# Side-chain changes in a minibinder against a bacterial S23 ribosomal protein

The target is a bacterial S23 ribosomal protein, or possibly one domain of it. Its site is a largely helical, hydrophobic surface with polar edges and a loop carrying F24 and F25.

Target sequence: MQFQEAQHVLVYEFMSNELMSEKFFFEKLDVYQKSLGFAIDLCKVASNFHYKFSRIRDQLIGAGISVPLNIAEGSGRKFEKEKRSFYKISRTSLFECIPILEICLNLNLIDKSQHKDFRGRAEEISKMLNGLIRSLNIS

The binder has 71 residues and two helices.

Starting sequence: NPKKEELIALTRIAQLILEVLHKLRMRAYSKAGDQGYSPAEVAQILKNARKSYREKRAKLQKFLAQARQQQ

All structures and outcomes here are computed, and none has been tested experimentally. Each step mutates the parent, the best design so far, and is judged against it.

## Step 1: R27→L

R27→L lowers predicted affinity. The arginine forms a salt bridge with target E73, which leucine cannot do. That pairing seems worth the nearby positive charge of target R77, and R27 stays.

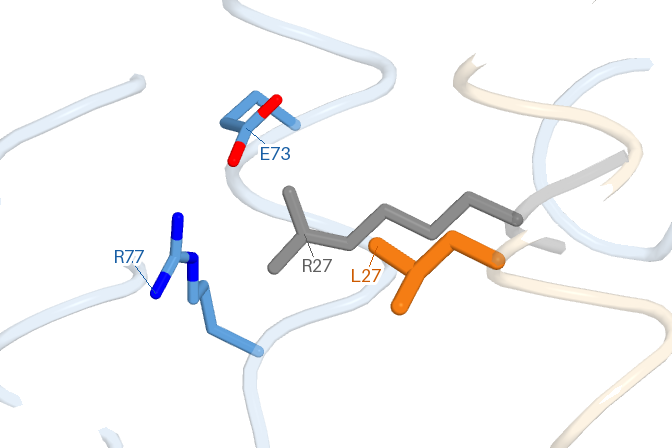
R27→L beside target E73 and R77, with the old side chain gray, the new one orange and target residues blue. The close-ups each come from a single predicted structure, whose polar contacts are dashed; the text goes by what most predictions agree on, which may be fewer bonds.

## Step 2: Q35→D, Y37→F and K59→M

Together, Q35→D, Y37→F and K59→M are computed to be unfavorable. Binder Q35 and Y37 rest on target F25, while K59 has no steady partner. Disturbed packing at F25 is plausible, but the model cannot place this variant reliably.

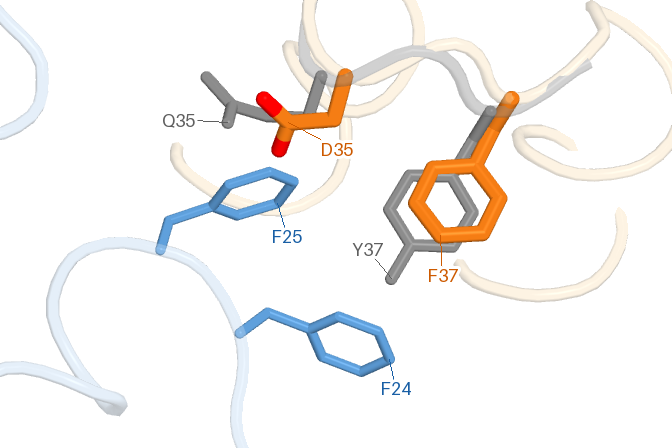
Q35→D and Y37→F overlaid on the parent's pose, near target F24 and F25.

## Step 3: Y29→V

Y29→V is predicted to destabilize the complex. The tyrosine lies against target F24 and F25 and hydrogen-bonds to target E27. Valine has neither the ring nor the hydroxyl, so it probably gives up both roles.

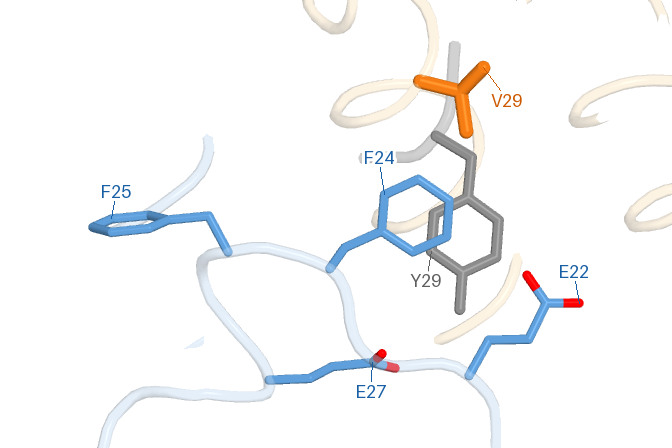
Y29→V with target F24, F25 and E27.

## Step 4: L10→T

With L10→T, the design is less likely to bind, by the model. Binder L10 contacts target V11 and S47, and the shorter, more polar threonine presumably covers them less well. The starting design remains the parent.

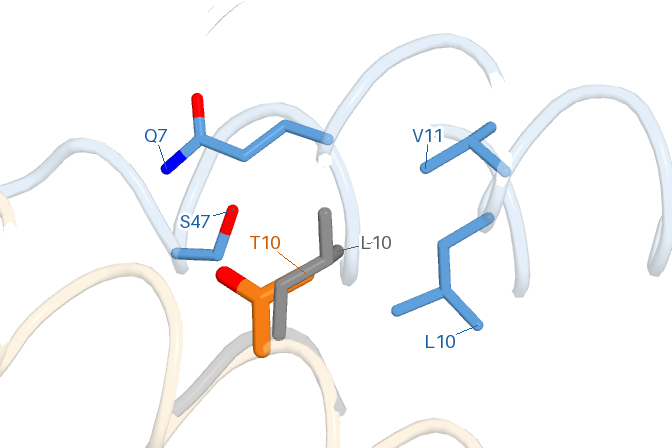
Binder L10→T overlaid on the parent's pose, near target V11 and S47.

## Step 5: F63→M

F63→M leaves predicted affinity about the same. Methionine keeps the ring's contact with target L10 and adds target V11, suggesting that either hydrophobic side chain serves here. The parent keeps F63.

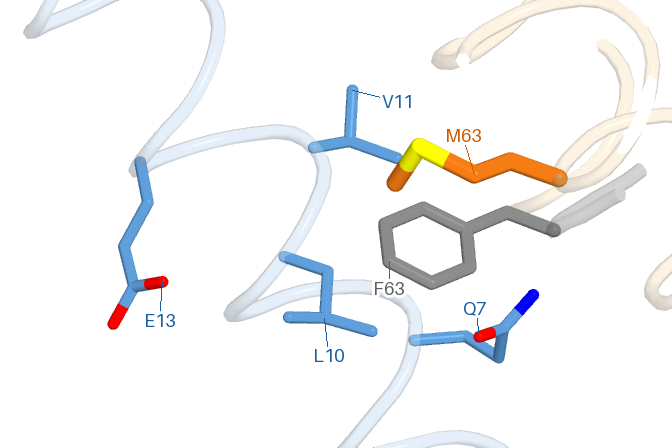
F63→M beside target L10 and V11.

## Step 6: L24→V

Predicted affinity is higher with L24→V, which is carried forward. Leucine touches target L69, whereas valine sits against target F26 and A72. Elsewhere, binder L10 gains target M15, and binder I17 and L18 gain target L19, although binder R25 loses its salt bridge to target E18. The smaller side chain may let the helix settle more snugly.

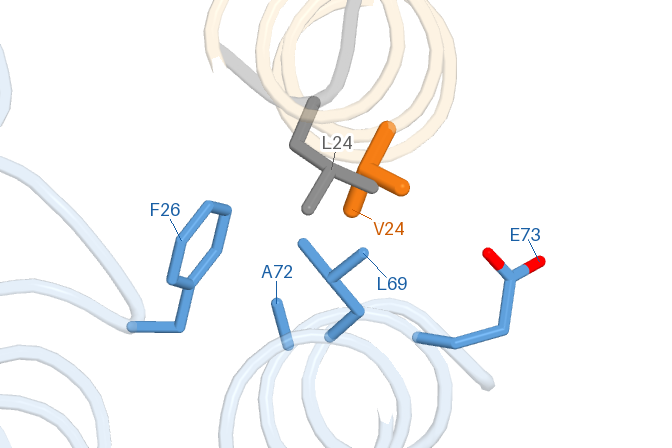
L24→V among target F26, L69 and A72.

## Step 7: E6→S, V24→I and F63→M

Combining E6→S, V24→I and F63→M is predicted to be very harmful. In the parent, E6 touches target N48, V24 meets target F26 and A72, and F63 now spans target L10, V11 and F14. Isoleucine might crowd its site, but without a dependable pose the contacts cannot identify the cause.

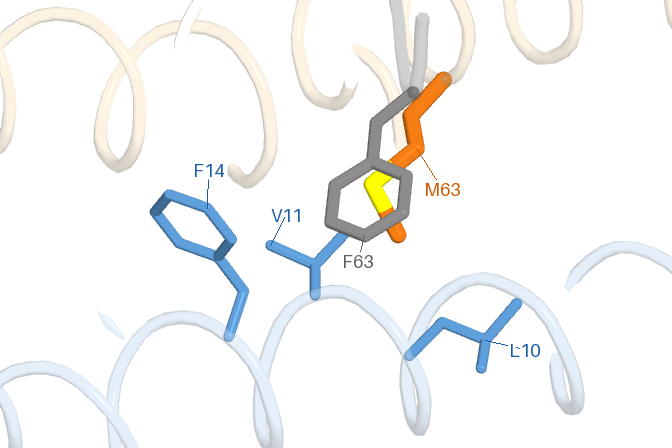
F63→M against target L10, V11 and F14.

## Step 8: L7→H and Q70→I

Predicted affinity falls sharply with L7→H and Q70→I. Binder L7 leans on target Q7 and H8, and binder Q70 on target F3 and Q4. Both mutations change shape and polarity against the target's N-terminal helix, so either could be responsible.

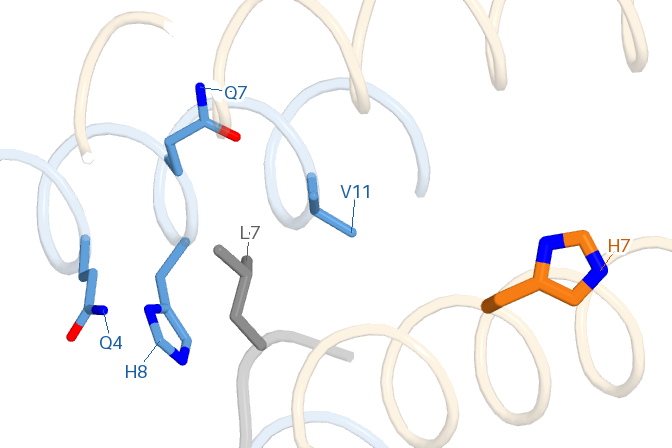
L7→H overlaid on the parent's pose, near target Q7 and H8.

## Step 9: E6→D, L7→K and L18→F

E6→D, L7→K and L18→F are together computed to be strongly unfavorable. They shorten the acid beside target N48, put a charge by target Q7 and H8, and add bulk at target L19. Replacing L7 again accompanies a large loss, which hints at its importance without isolating it.

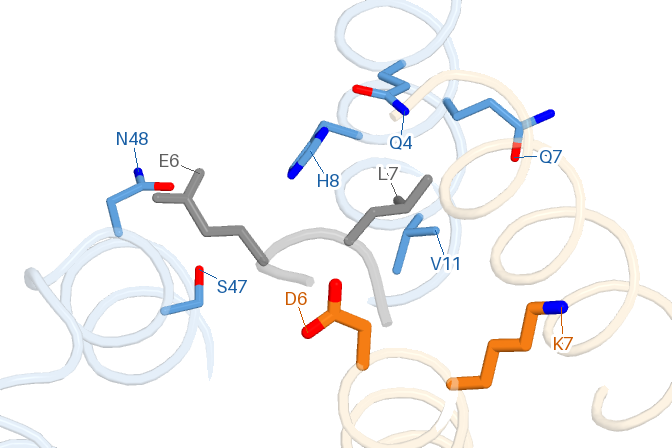
L7→K and E6→D overlaid on the parent's pose, near target Q7, H8 and N48.

## Step 10: E6→S

On its own, E6→S is predicted to stabilize the complex, and it joins the parent. Glutamate only rests against target N48, while serine hydrogen-bonds to target H8 and N48, so a short hydroxyl appears to suit this polar spot. The loss in step 7 therefore more likely involves V24→I, F63→M or both.

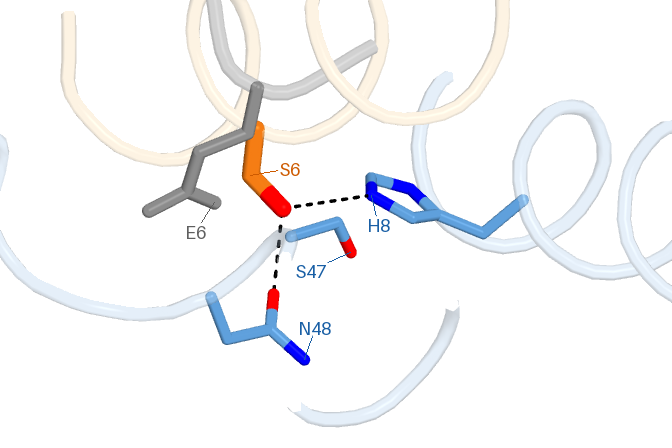
E6→S with target H8, S47 and N48.

## Step 11: K59→W and Q70→V

K59→W with Q70→V makes binding much less likely, by the model. Binder K59 now lies along target F14, and binder Q70 touches target F3. Long, flexible side chains may fit these rings better than bulky or branched ones, though neither mutation is tested alone.

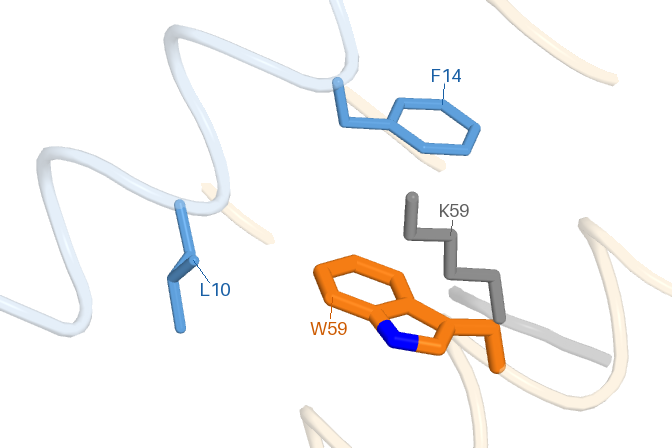
K59→W beside target L10 and F14.

## Step 12: A28→W, Y29→L and Q35→W

Predicted affinity is far lower with A28→W, Y29→L and Q35→W. Binder W28 spreads over target F25, F26, S75 and G76 and hydrogen-bonds to the target backbone at A72, while binder W35 shifts from target F25 to G76. Binder L29 keeps target F24 but loses F25 and the bond to E27. As in step 3, removing the tyrosine may be costly, and even new salt bridges elsewhere do not rescue the variant.

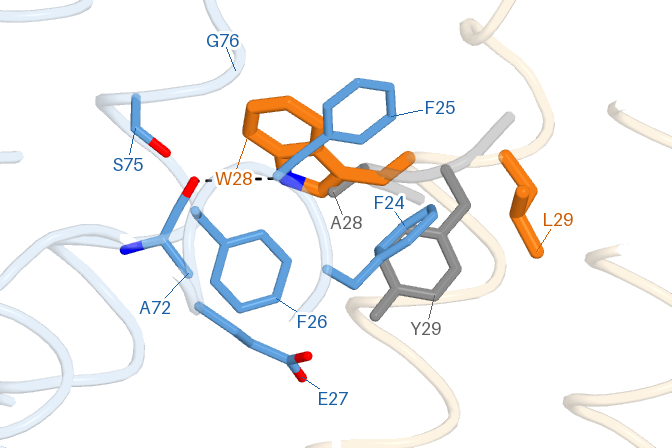
A28→W and Y29→L among target F24, F25, F26, E27 and A72.

## Step 13: V20→K and Q66→E

The pair V20→K and Q66→E is computed to be favorable, and both are kept. Lysine preserves valine's contact with target L69, probably through its hydrocarbon stem, while binder position 66 goes from hydrogen-bonding to target Q7 to just grazing it. The benefit may lie elsewhere: binder K3 gains a salt bridge to target E5, and binder S6 a bond to the backbone of target S47, although binder I13 and I17 lose some packing.

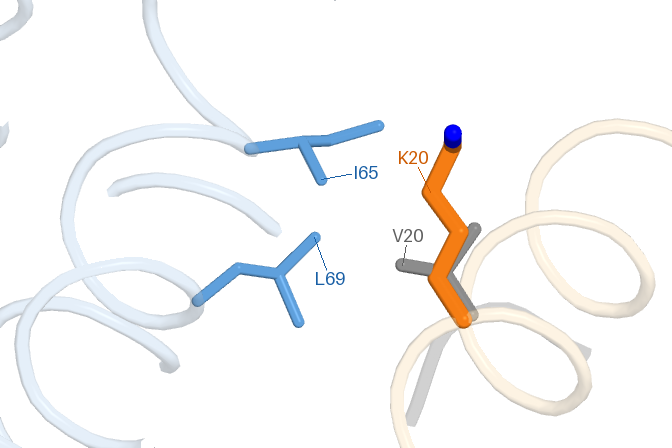
V20→K near target I65 and L69.

## Step 14: K4→R, A9→R and I17→L

K4→R, A9→R and I17→L are jointly predicted to be helpful, giving a new parent. Binder position 4 only brushes target Q4 either way. Binder R9 keeps alanine's contact with target S47, adds a hydrogen bond to its backbone and reaches target R57 despite their like charges. Binder L17 retains target L19 and I65 and adds I40. Either gain could contribute.

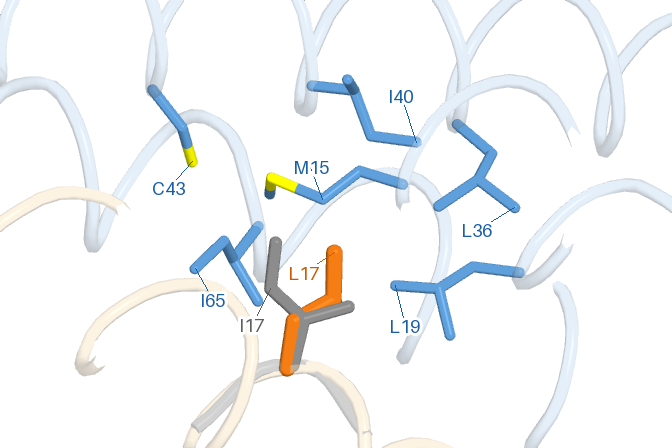
I17→L among target L19, I40 and I65.

## Step 15: R9→D

R9→D is computed to be roughly neutral, so R9 stays. Aspartate forms a salt bridge with target R57, but the backbone bond to target S47 goes, as does binder L17's contact with target I40. These effects may cancel.

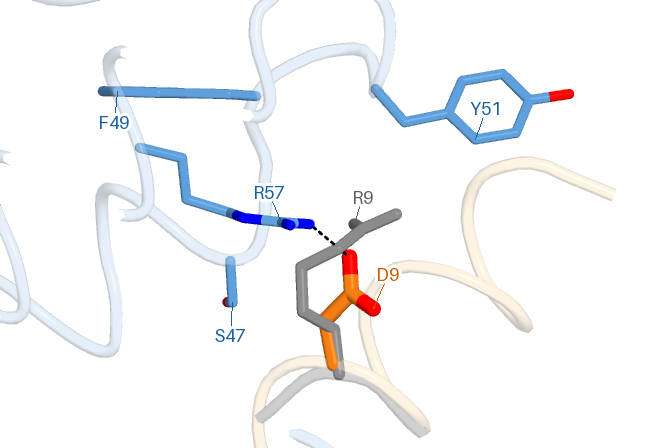
R9→D beside target S47 and R57.

## Step 16: K56→L

K56→L is predicted to destabilize the complex severely. The lysine lies across target F14 and E18, hydrogen-bonds to the E18 backbone and forms a salt bridge with target E22. Leucine can make neither polar interaction, which probably explains the loss.

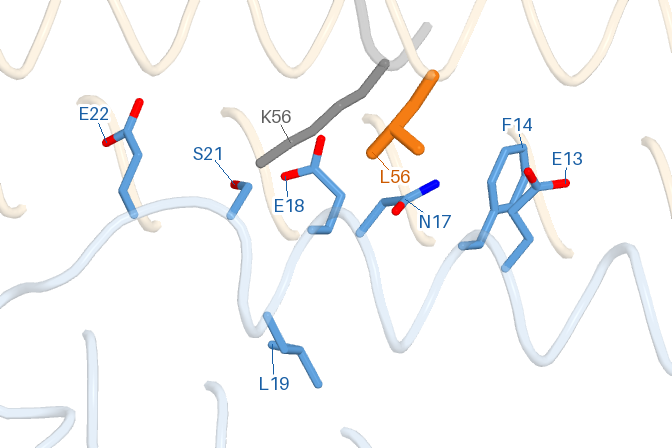
K56→L with target F14, E18 and E22.

## Step 17: K3→Q

K3→Q is predicted to be harmless but no better, and K3 stays. Glutamine trades the salt bridge with target E5 for contact with target Q4, suggesting that this bridge is dispensable.

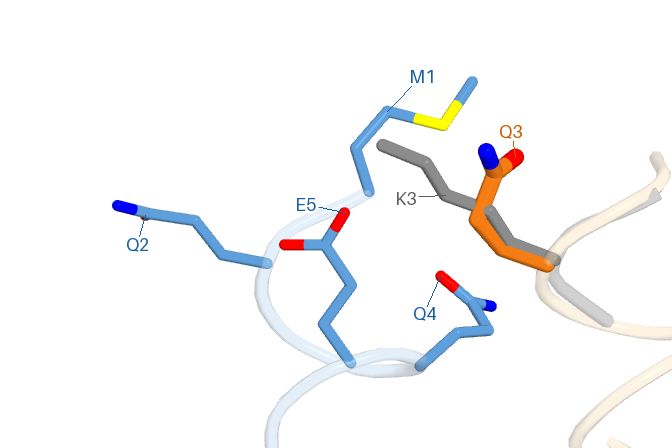
K3→Q near target Q4 and E5.

## The best design and what the target wants

The best design comes from step 14 and carries K4→R, E6→S, A9→R, I17→L, V20→K, L24→V and Q66→E. Its predicted affinity is far higher than the start's, and its interface is modelled with confidence.

Final sequence: NPKRESLIRLTRIAQLLLEKLHKVRMRAYSKAGDQGYSPAEVAQILKNARKSYREKRAKLQKFLAEARQQQ

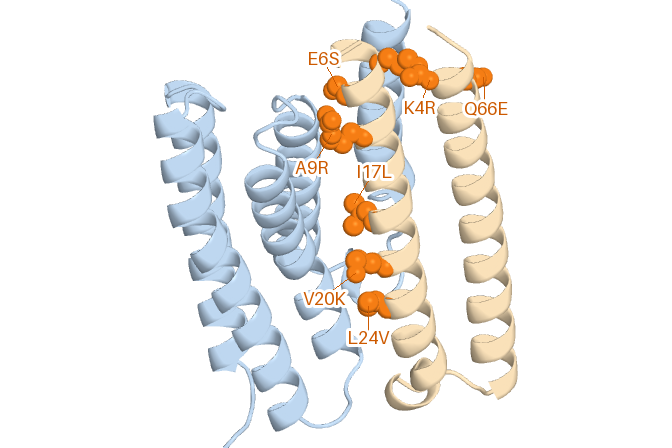
The final complex, with the target pale blue, the binder pale orange and side chains that differ from the start as orange spheres.

The predictions favor a hydrophobic stripe along the binder's first helix, formed by L7, L10, I13, L17, L21 and a compact valine at 24. Binder Y29 supplies a ring for target F24 and F25 and a hydroxyl for target E27. On the second helix, K59 and F63 cover target F14.

Around this core, they favor well-placed polar groups: a small hydroxyl at binder position 6 for target H8 and N48, and positive charges at 27 and 56 for target E73 and E22, respectively. Binder positions 3 and 9 appear more tolerant.

They disfavor threonine at binder position 10, a small aliphatic residue at 29, and leucine in place of R27 or K56. Replacing L7 or Q70, or adding tryptophans at the interface, also looks risky, although that evidence comes only from combined mutations.